The target was a MarR family transcriptional regulator from Dyadobacter: MKKDSILTVFFSAIEKDQRLGISHIGLCVTLICLWEKQGFKGPVDAFGKEIMRLSRIASTATYQKLLRQLVQYGYIRYLPSYYKGKASKIFLYLKPSEERGD

The starting binder was a nanobody: QVQLQESGGGLVQAGGSLRLSCAASGQISSISDTGWFRQAPGKEREFVALIFKSGGITYYADSVQGRFTISRDNAETTVYLQMNSLKPEDTAVYYCAAVDKRKRGDLNMFDYWGQGTQVTVSS

The site centred on the target's strand residues R77, Y78, L79, F91 and L92, flanked by loops and by a helix carrying L67, R68, V71 and Q72. The nanobody laid CDR2 against the F91 end and CDR3 between strand and helix, while CDR1 reached R77 and the framework met L79, Y83 and K86, among others. Residues are numbered sequentially along each chain, without an antibody scheme. All structures and outcomes were computed, and none was measured.

The first mutant carried N108L and F110M in CDR3. Binder N108 had grazed target P80 and Y82, and F110 had rested on L79. All told, this variant was predicted to bind far more weakly than the parent sequence. It could not be placed reliably on the target, so any explanation is tentative, but a flexible methionine may have covered L79 less well than the ring.

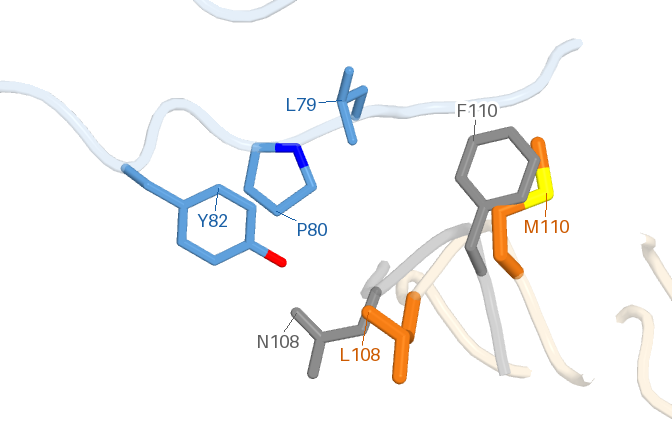
N108L and F110M near target L79, P80 and Y82, with old side chains in gray, new ones in orange and target residues in blue. Here and below, any dashes link polar atoms that lie close in one sampled model; the text goes by what most predictions agree on, which may be fewer bonds.

D106L and M109Y altered the same loop. Binder D106 had only brushed target V71, whereas M109 had nestled among R77, Y78, L79 and F91. For this pair, the computed verdict on binding was strongly unfavorable. No dependable complex emerged. A rigid tyrosine may not have fitted a space into which methionine could bend.

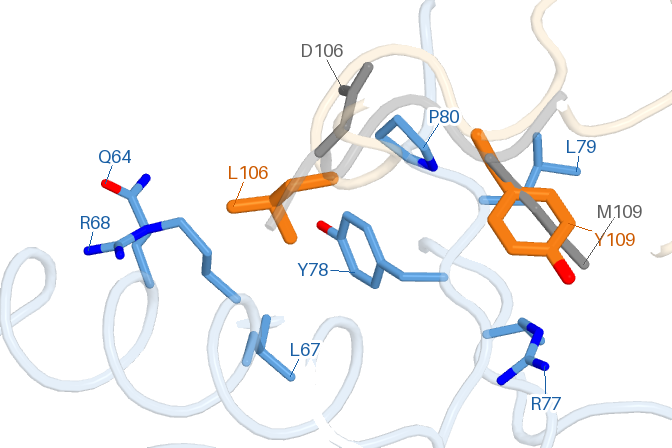
M109Y and D106L beside target L67, R68, R77, Y78 and L79.

F52W, G56K, Y59L and F110G came together. Binder F52 had lain against target F91, L92 and Y93, F110 against L79, and G56 had no regular partner. Y59 had contacted target W35, G42, P43, F91 and L92, and hydrogen-bonded to the L92 backbone. Against the parent sequence, the mutant lost heavily on predicted affinity. Its placement was uncertain. Leucine offers neither tyrosine's ring nor its hydroxyl, a plausible cost, though the other substitutions could share the blame.

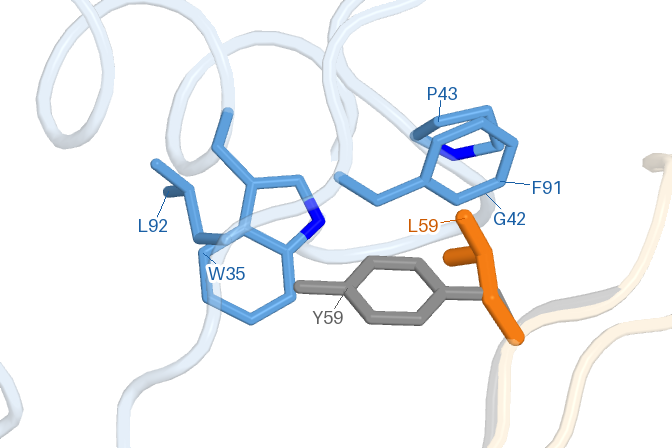
Y59L, laid onto the parent's pose, among target W35, G42, P43, F91 and L92.

Y59R and F110M replaced the binder tyrosine lying between target W35 and L92 and the phenylalanine on target L79. Modelled binding dropped sharply, and the nanobody found no convincing position. Arginine can donate hydrogen bonds, but its charge probably suited the tyrosine's largely nonpolar surroundings poorly.

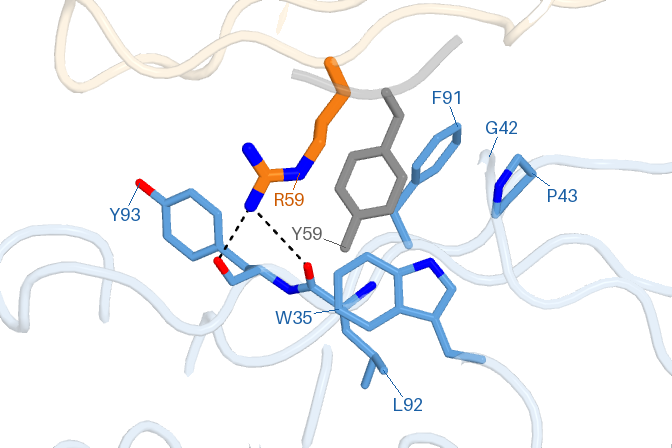
Y59R with target W35, P43, F91 and L92.

S32I changed a CDR1 serine with no stable contact, and L50M a CDR2 leucine that had leaned on target F91. Together they made the nanobody a worse binder in the prediction. M50 kept F91 and added target R77, which I32 also grazed. The extra contacts did not explain the loss.

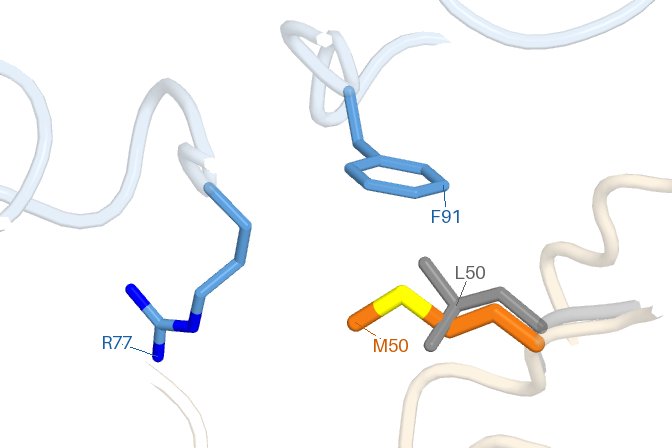
L50M beside target R77 and F91.

The next mutant combined G55A, I57V, L107M and F110M. In CDR2, G55 had skimmed target K95 and I57 had lain along Y93, L94 and K95. In CDR3, L107 had fitted against target L67, R68 and Y78, and F110 against L79. Overall, the variant was expected to bind much more weakly. It gave no trustworthy structure, but several modest changes of shape may have added up across the two loops.

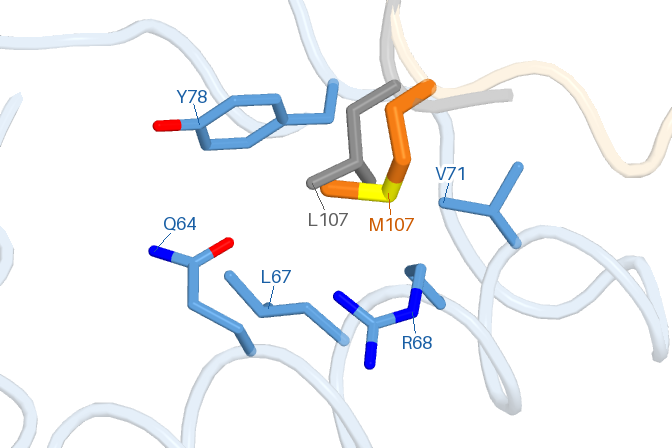
L107M against target Q64, L67, R68, V71 and Y78.

S32N, L50W, F52L and S54E followed. Binder L50 and F52 had shared target F91, with F52 also on L92 and Y93; S54 had just reached Y93, and S32 had no steady partner. The predicted verdict was strongly unfavorable, with no reliable binding mode. Enlarging one side chain at F91 while shrinking its neighbour may have spoiled the fit around that ring.

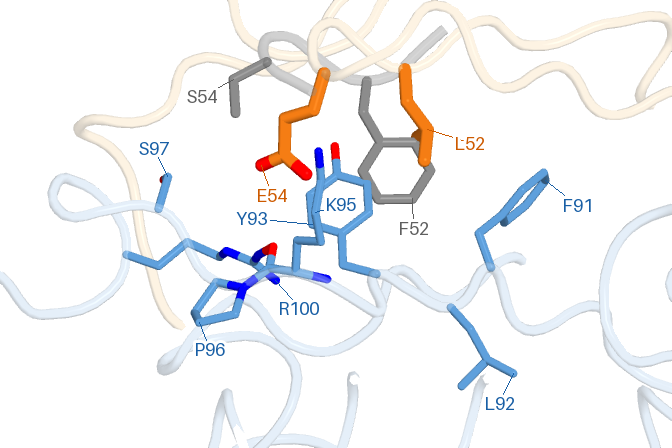
F52L and S54E near target F91, L92, Y93 and K95.

D33G and G105L replaced the CDR1 aspartate that had formed a salt bridge with target R77 and a CDR3 glycine at the edge of target R68 and Q72. The mutant fell far behind the parent sequence in computed affinity. Its contacts could not be assigned. Glycine cannot pair with arginine's charge, and leucine may have restricted a turn in CDR3, so either could have contributed.

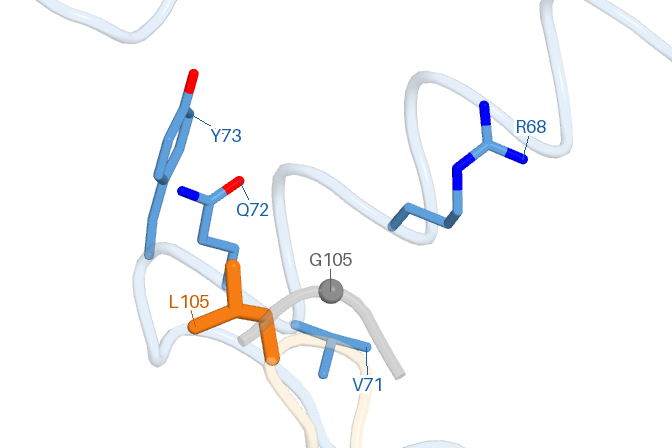
G105L, superimposed on the parent's pose, by target R68, V71, Q72 and Y73.

S54R and V99A changed two peripheral binder residues, S54 having brushed target Y93 and V99 target R77. Predicted binding rose, and this mutant became the parent sequence. The backbone of R54 now hydrogen-bonded to Y93, A99 still grazed R77, and binder M109 gained a backbone hydrogen bond to R77. Since both new bonds used the binder's main chain, the loops may have settled more closely, though neither substitution could be credited alone.

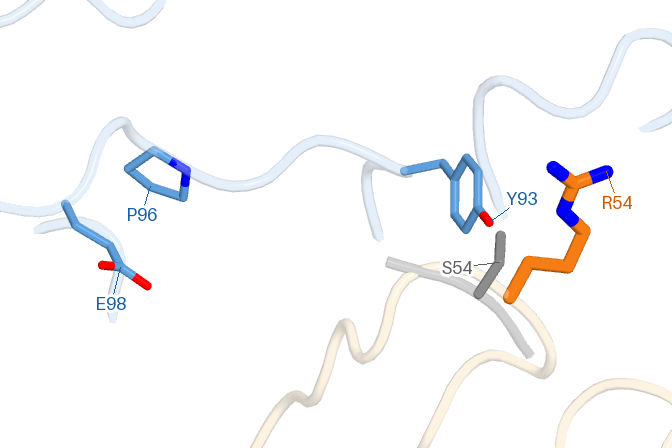
S54R near target Y93, P96 and E98.

On that background came K53R and D111A, at binder positions without persistent target contact. They made the nanobody bind better in the prediction, and both were carried forward. Neither new residue engaged the target. Elsewhere, binder S32 gained a hydrogen bond to target R77 and D33 packed against it, while M109 lost its backbone bond to that arginine. The benefit was presumably indirect.

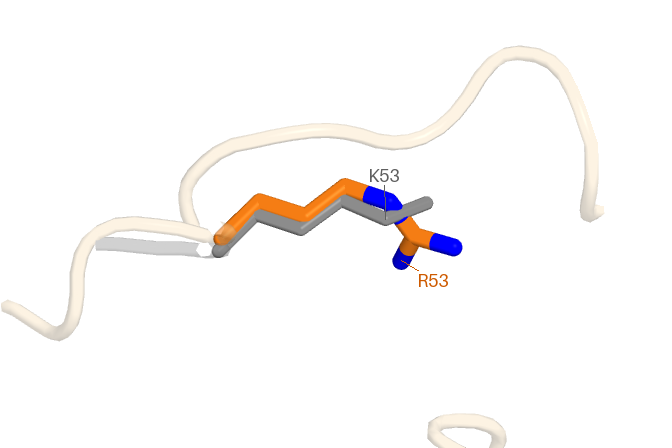
K53R, with no target residue close enough to be drawn.

D33E and D106F lengthened the binder's acidic partner for target R77 and put a ring where aspartate had grazed target V71. Taken together, they were predicted to weaken binding greatly. No dependable pose was found. Glutamate keeps the charge but carries it one methylene farther out, which may have upset the spacing; this mutant alone could not separate that from the effect of the ring.

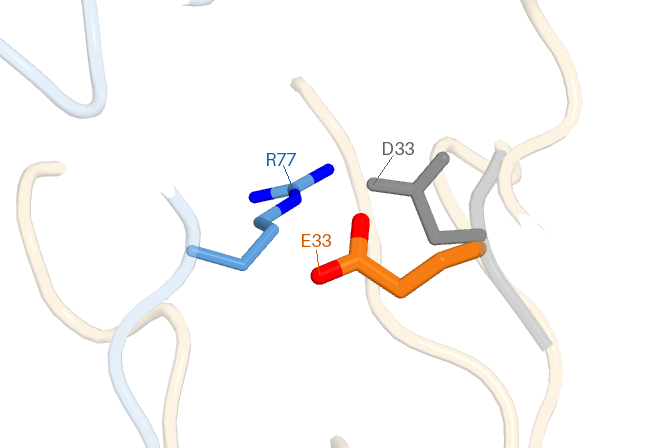
D33E, laid onto the parent's pose, beside target R77.

Y59M and G105Q replaced the binder tyrosine bonded to the target's L92 backbone and the glycine skimming target R68, V71 and Q72. Here the computed verdict was heavily unfavorable, and the complex was poorly defined. Methionine is hydrophobic but lacks both a flat ring and a hydroxyl, so nonpolar character alone may have been insufficient at position 59.

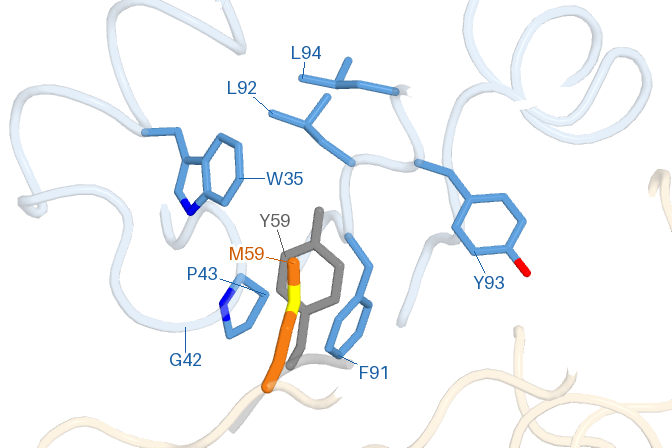
Y59M among target W35, G42, P43, F91 and L92.

S30R, G105D, D106F and F110V were introduced together. Binder S30 had no steady contact, G105 and D106 had lightly touched the target helix, and F110 had covered target L79. Against the parent sequence, this mutant won on predicted affinity and took its place. F106 spread over target R68, V71 and Q72, whereas R30 and D105 made no lasting contact and V110 only brushed L79 and Y82. Nearby, binder L107 reached target Q64, N108 settled on P80, and M109 formed a main-chain hydrogen bond with the Y78 backbone. Binder S32 lost its bond to R77, I57 its packing on L94 and R104 its packing on Q72.

A phenyl ring suits a surface made of valine and the aliphatic stems of arginine and glutamine, so F106 was a plausible contributor, though never tested alone. Its earlier failure alongside D33E suggested either that the glutamate had been at fault or that the ring needed these accompanying changes.

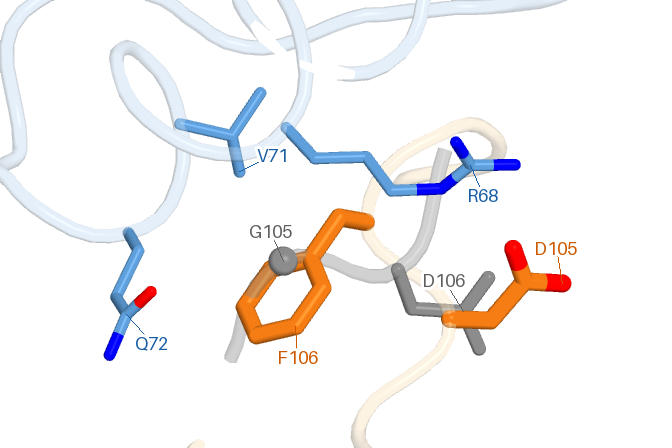
D106F and G105D beside target R68, V71 and Q72.

L50F, G55L, L107K and N108V came next. Binder L50 had contacted target F91, G55 had grazed Y93 and K95, L107 had sat among Q64, L67, R68 and Y78, and N108 on P80. Modelled binding fell steeply. The nanobody shifted: K107 retained only Y78, V108 left P80, and F50 and L55 merely brushed F91 and Y93, respectively. Binder F106 and S32 gained contacts, but the backbone bonds from R54 to target Y93 and M109 to Y78 disappeared. Putting a charge in leucine's nonpolar niche was one likely cause.

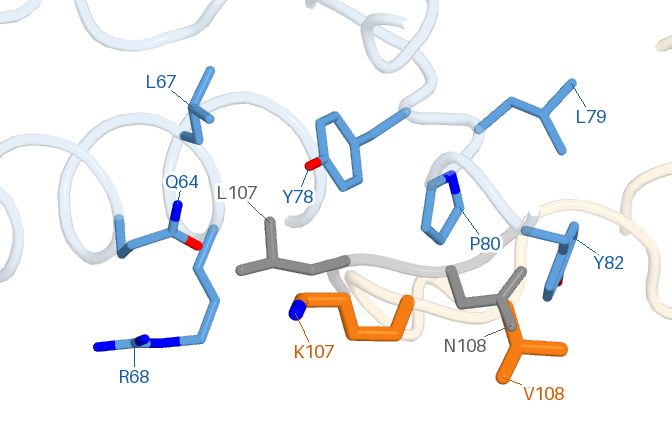
L107K and N108V near target Q64, L67, R68, Y78 and P80.

Another mutant carried S32D, D33G, Y59W and F106L. Binder S32 had grazed target R77 and D33 had paired with it, while Y59 had occupied the patch around W35 and L92, and F106 had covered the helix. These substitutions made predicted binding far worse. D32 took over the salt bridge, and W59 kept the tyrosine's packing partners but lacked its bond to L92. G33 and L106 held no steady contact, and binder I57 came away from target Y93 and K95. Relocating the acid apparently could not offset these losses.

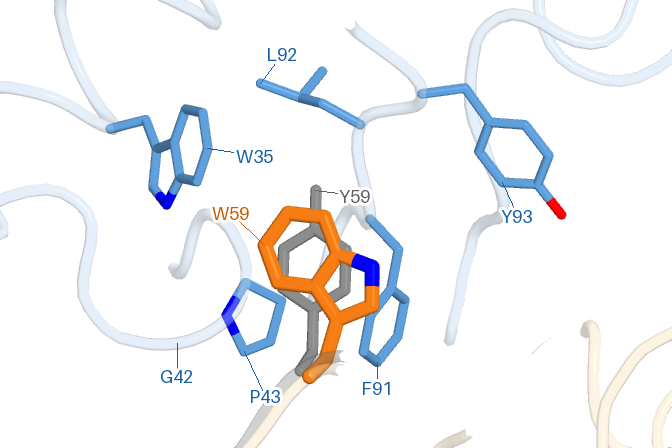
Y59W against target W35, G42, P43, F91 and L92.

G55S, Y59G, F106I and L107F altered both ends of the interface. Binder G55 had skimmed target Y93 and K95, Y59 had bonded to L92, and F106 and L107 had shared the helix around R68. All told, the variant was expected to bind far more weakly, and it could not be positioned with confidence. Glycine removed the whole side chain at 59, probably leaving a gap, while the CDR3 changes may have fitted the helix less well.

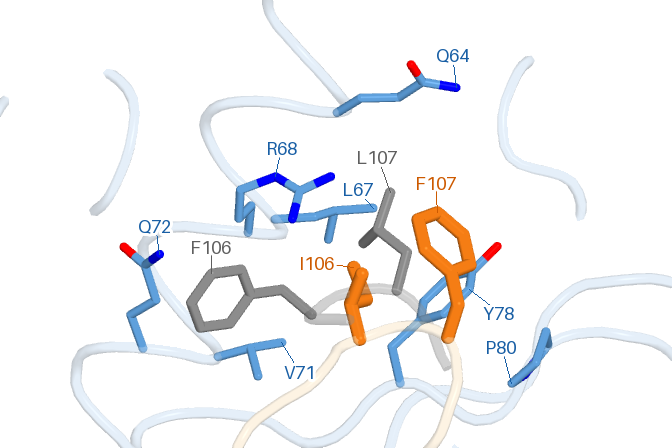
L107F and F106I by target L67, R68, V71, Q72 and Y78.

I28T and D33E paired a binder position without regular target contact with the aspartate bridging to target R77. The predicted verdict on binding was strongly unfavorable. E33 kept the salt bridge and packed against R77, which also gained hydrogen bonds from binder S32 and the D100 backbone. However, binder F52 lost R77, and L107 lost target Q64 and L67. The longer acid may have preserved its ion pair at the expense of packing elsewhere.

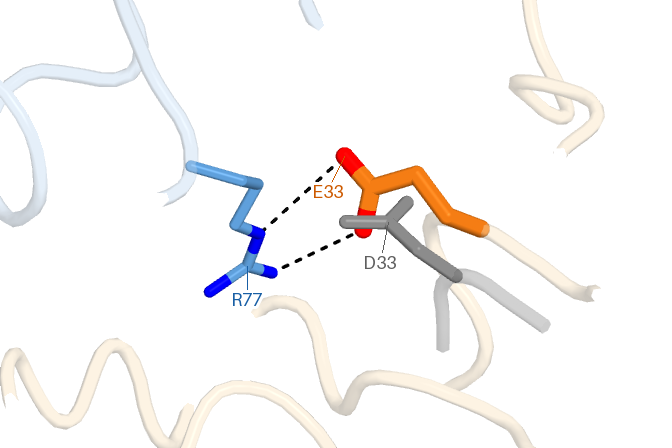
D33E beside target R77.

D33E was also combined with K101R. Binder D33 had paired with target R77, and K101 had lain against target D102. Compared with the parent sequence, this mutant lost badly on computed affinity. E33 again kept the bridge, R101 only grazed target R77, G101 and D102, and binder L107 lost Q64, L67 and R68. The recurrence of this loosening with a different companion substitution pointed to the glutamate as the likely cause.

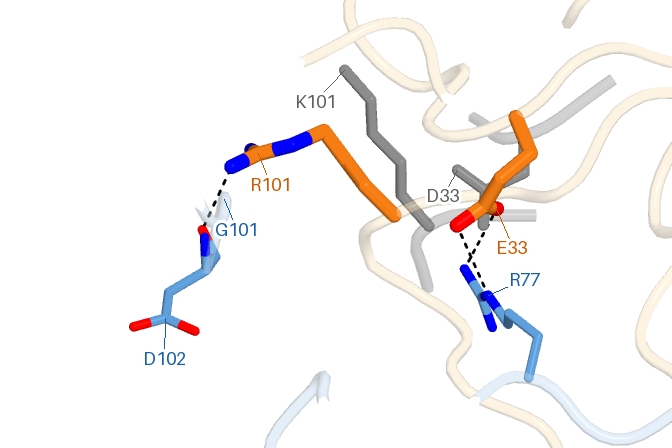
D33E and K101R near target R77, G101 and D102.

D33W and F52I changed two binder residues that had met target R77, with F52 also resting on F91 and Y93. Predicted binding dropped a long way, and no reliable arrangement emerged. Tryptophan brought bulk without a countercharge for R77, and isoleucine removed a ring from an aromatic cluster; either could have been costly.

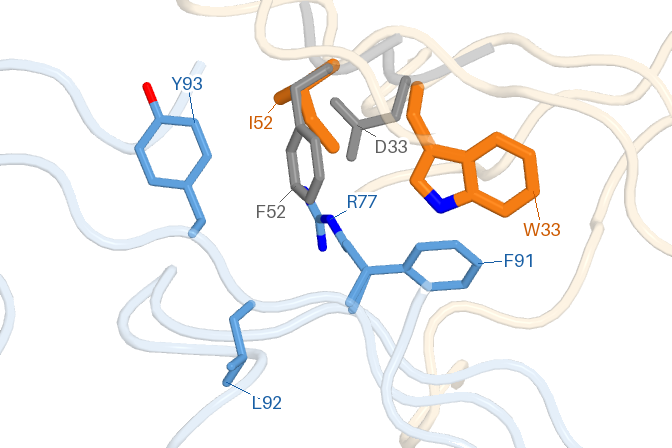
F52I and D33W, laid onto the parent's pose, with target R77, F91, L92 and Y93.

The best design carried S30R, K53R, S54R, V99A, G105D, D106F, F110V and D111A. Its interface was confidently modelled, and it was predicted to bind far better than the starting nanobody.

Its sequence was: QVQLQESGGGLVQAGGSLRLSCAASGQISRISDTGWFRQAPGKEREFVALIFRRGGITYYADSVQGRFTISRDNAETTVYLQMNSLKPEDTAVYYCAAADKRKRDFLNMVAYWGQGTQVTVSS

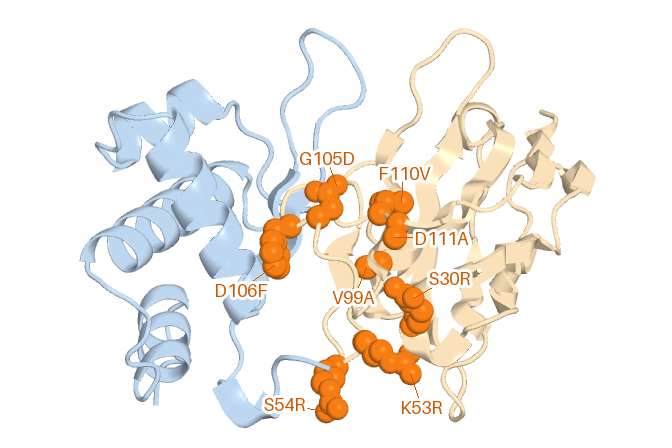
The whole final complex, with the target in pale blue, the binder in pale orange and side chains that differ from the start as orange spheres.

For this target, the predictions favored a binder that kept its core contacts and extended its hold on the helix. That core included a short acid at binder position 33 for target R77, and tyrosine at 59, with its ring by target W35, P43 and F91 and a hydrogen bond to the L92 backbone. Binder L50 and F52 covered target F91, I57 lay along Y93 and K95, and the flexible M109 fitted against the strand from R77 to L79. The framework, never varied, added packing through F37 and F47 and a salt bridge from E44 to target K86.

At the target helix, the favored combination was phenylalanine at binder position 106 and leucine at 107. Arginine at 54 was accommodated beside target Y93, E99 and G101, and position 110 could do without its ring in that setting. The predictions argued against lengthening or removing the acid at 33, replacing the aromatics at 52 and 59, adding bulk at 50 or 109, and placing a charge at 107. Because every mutant combined substitutions, these preferences remain inferences about individual positions.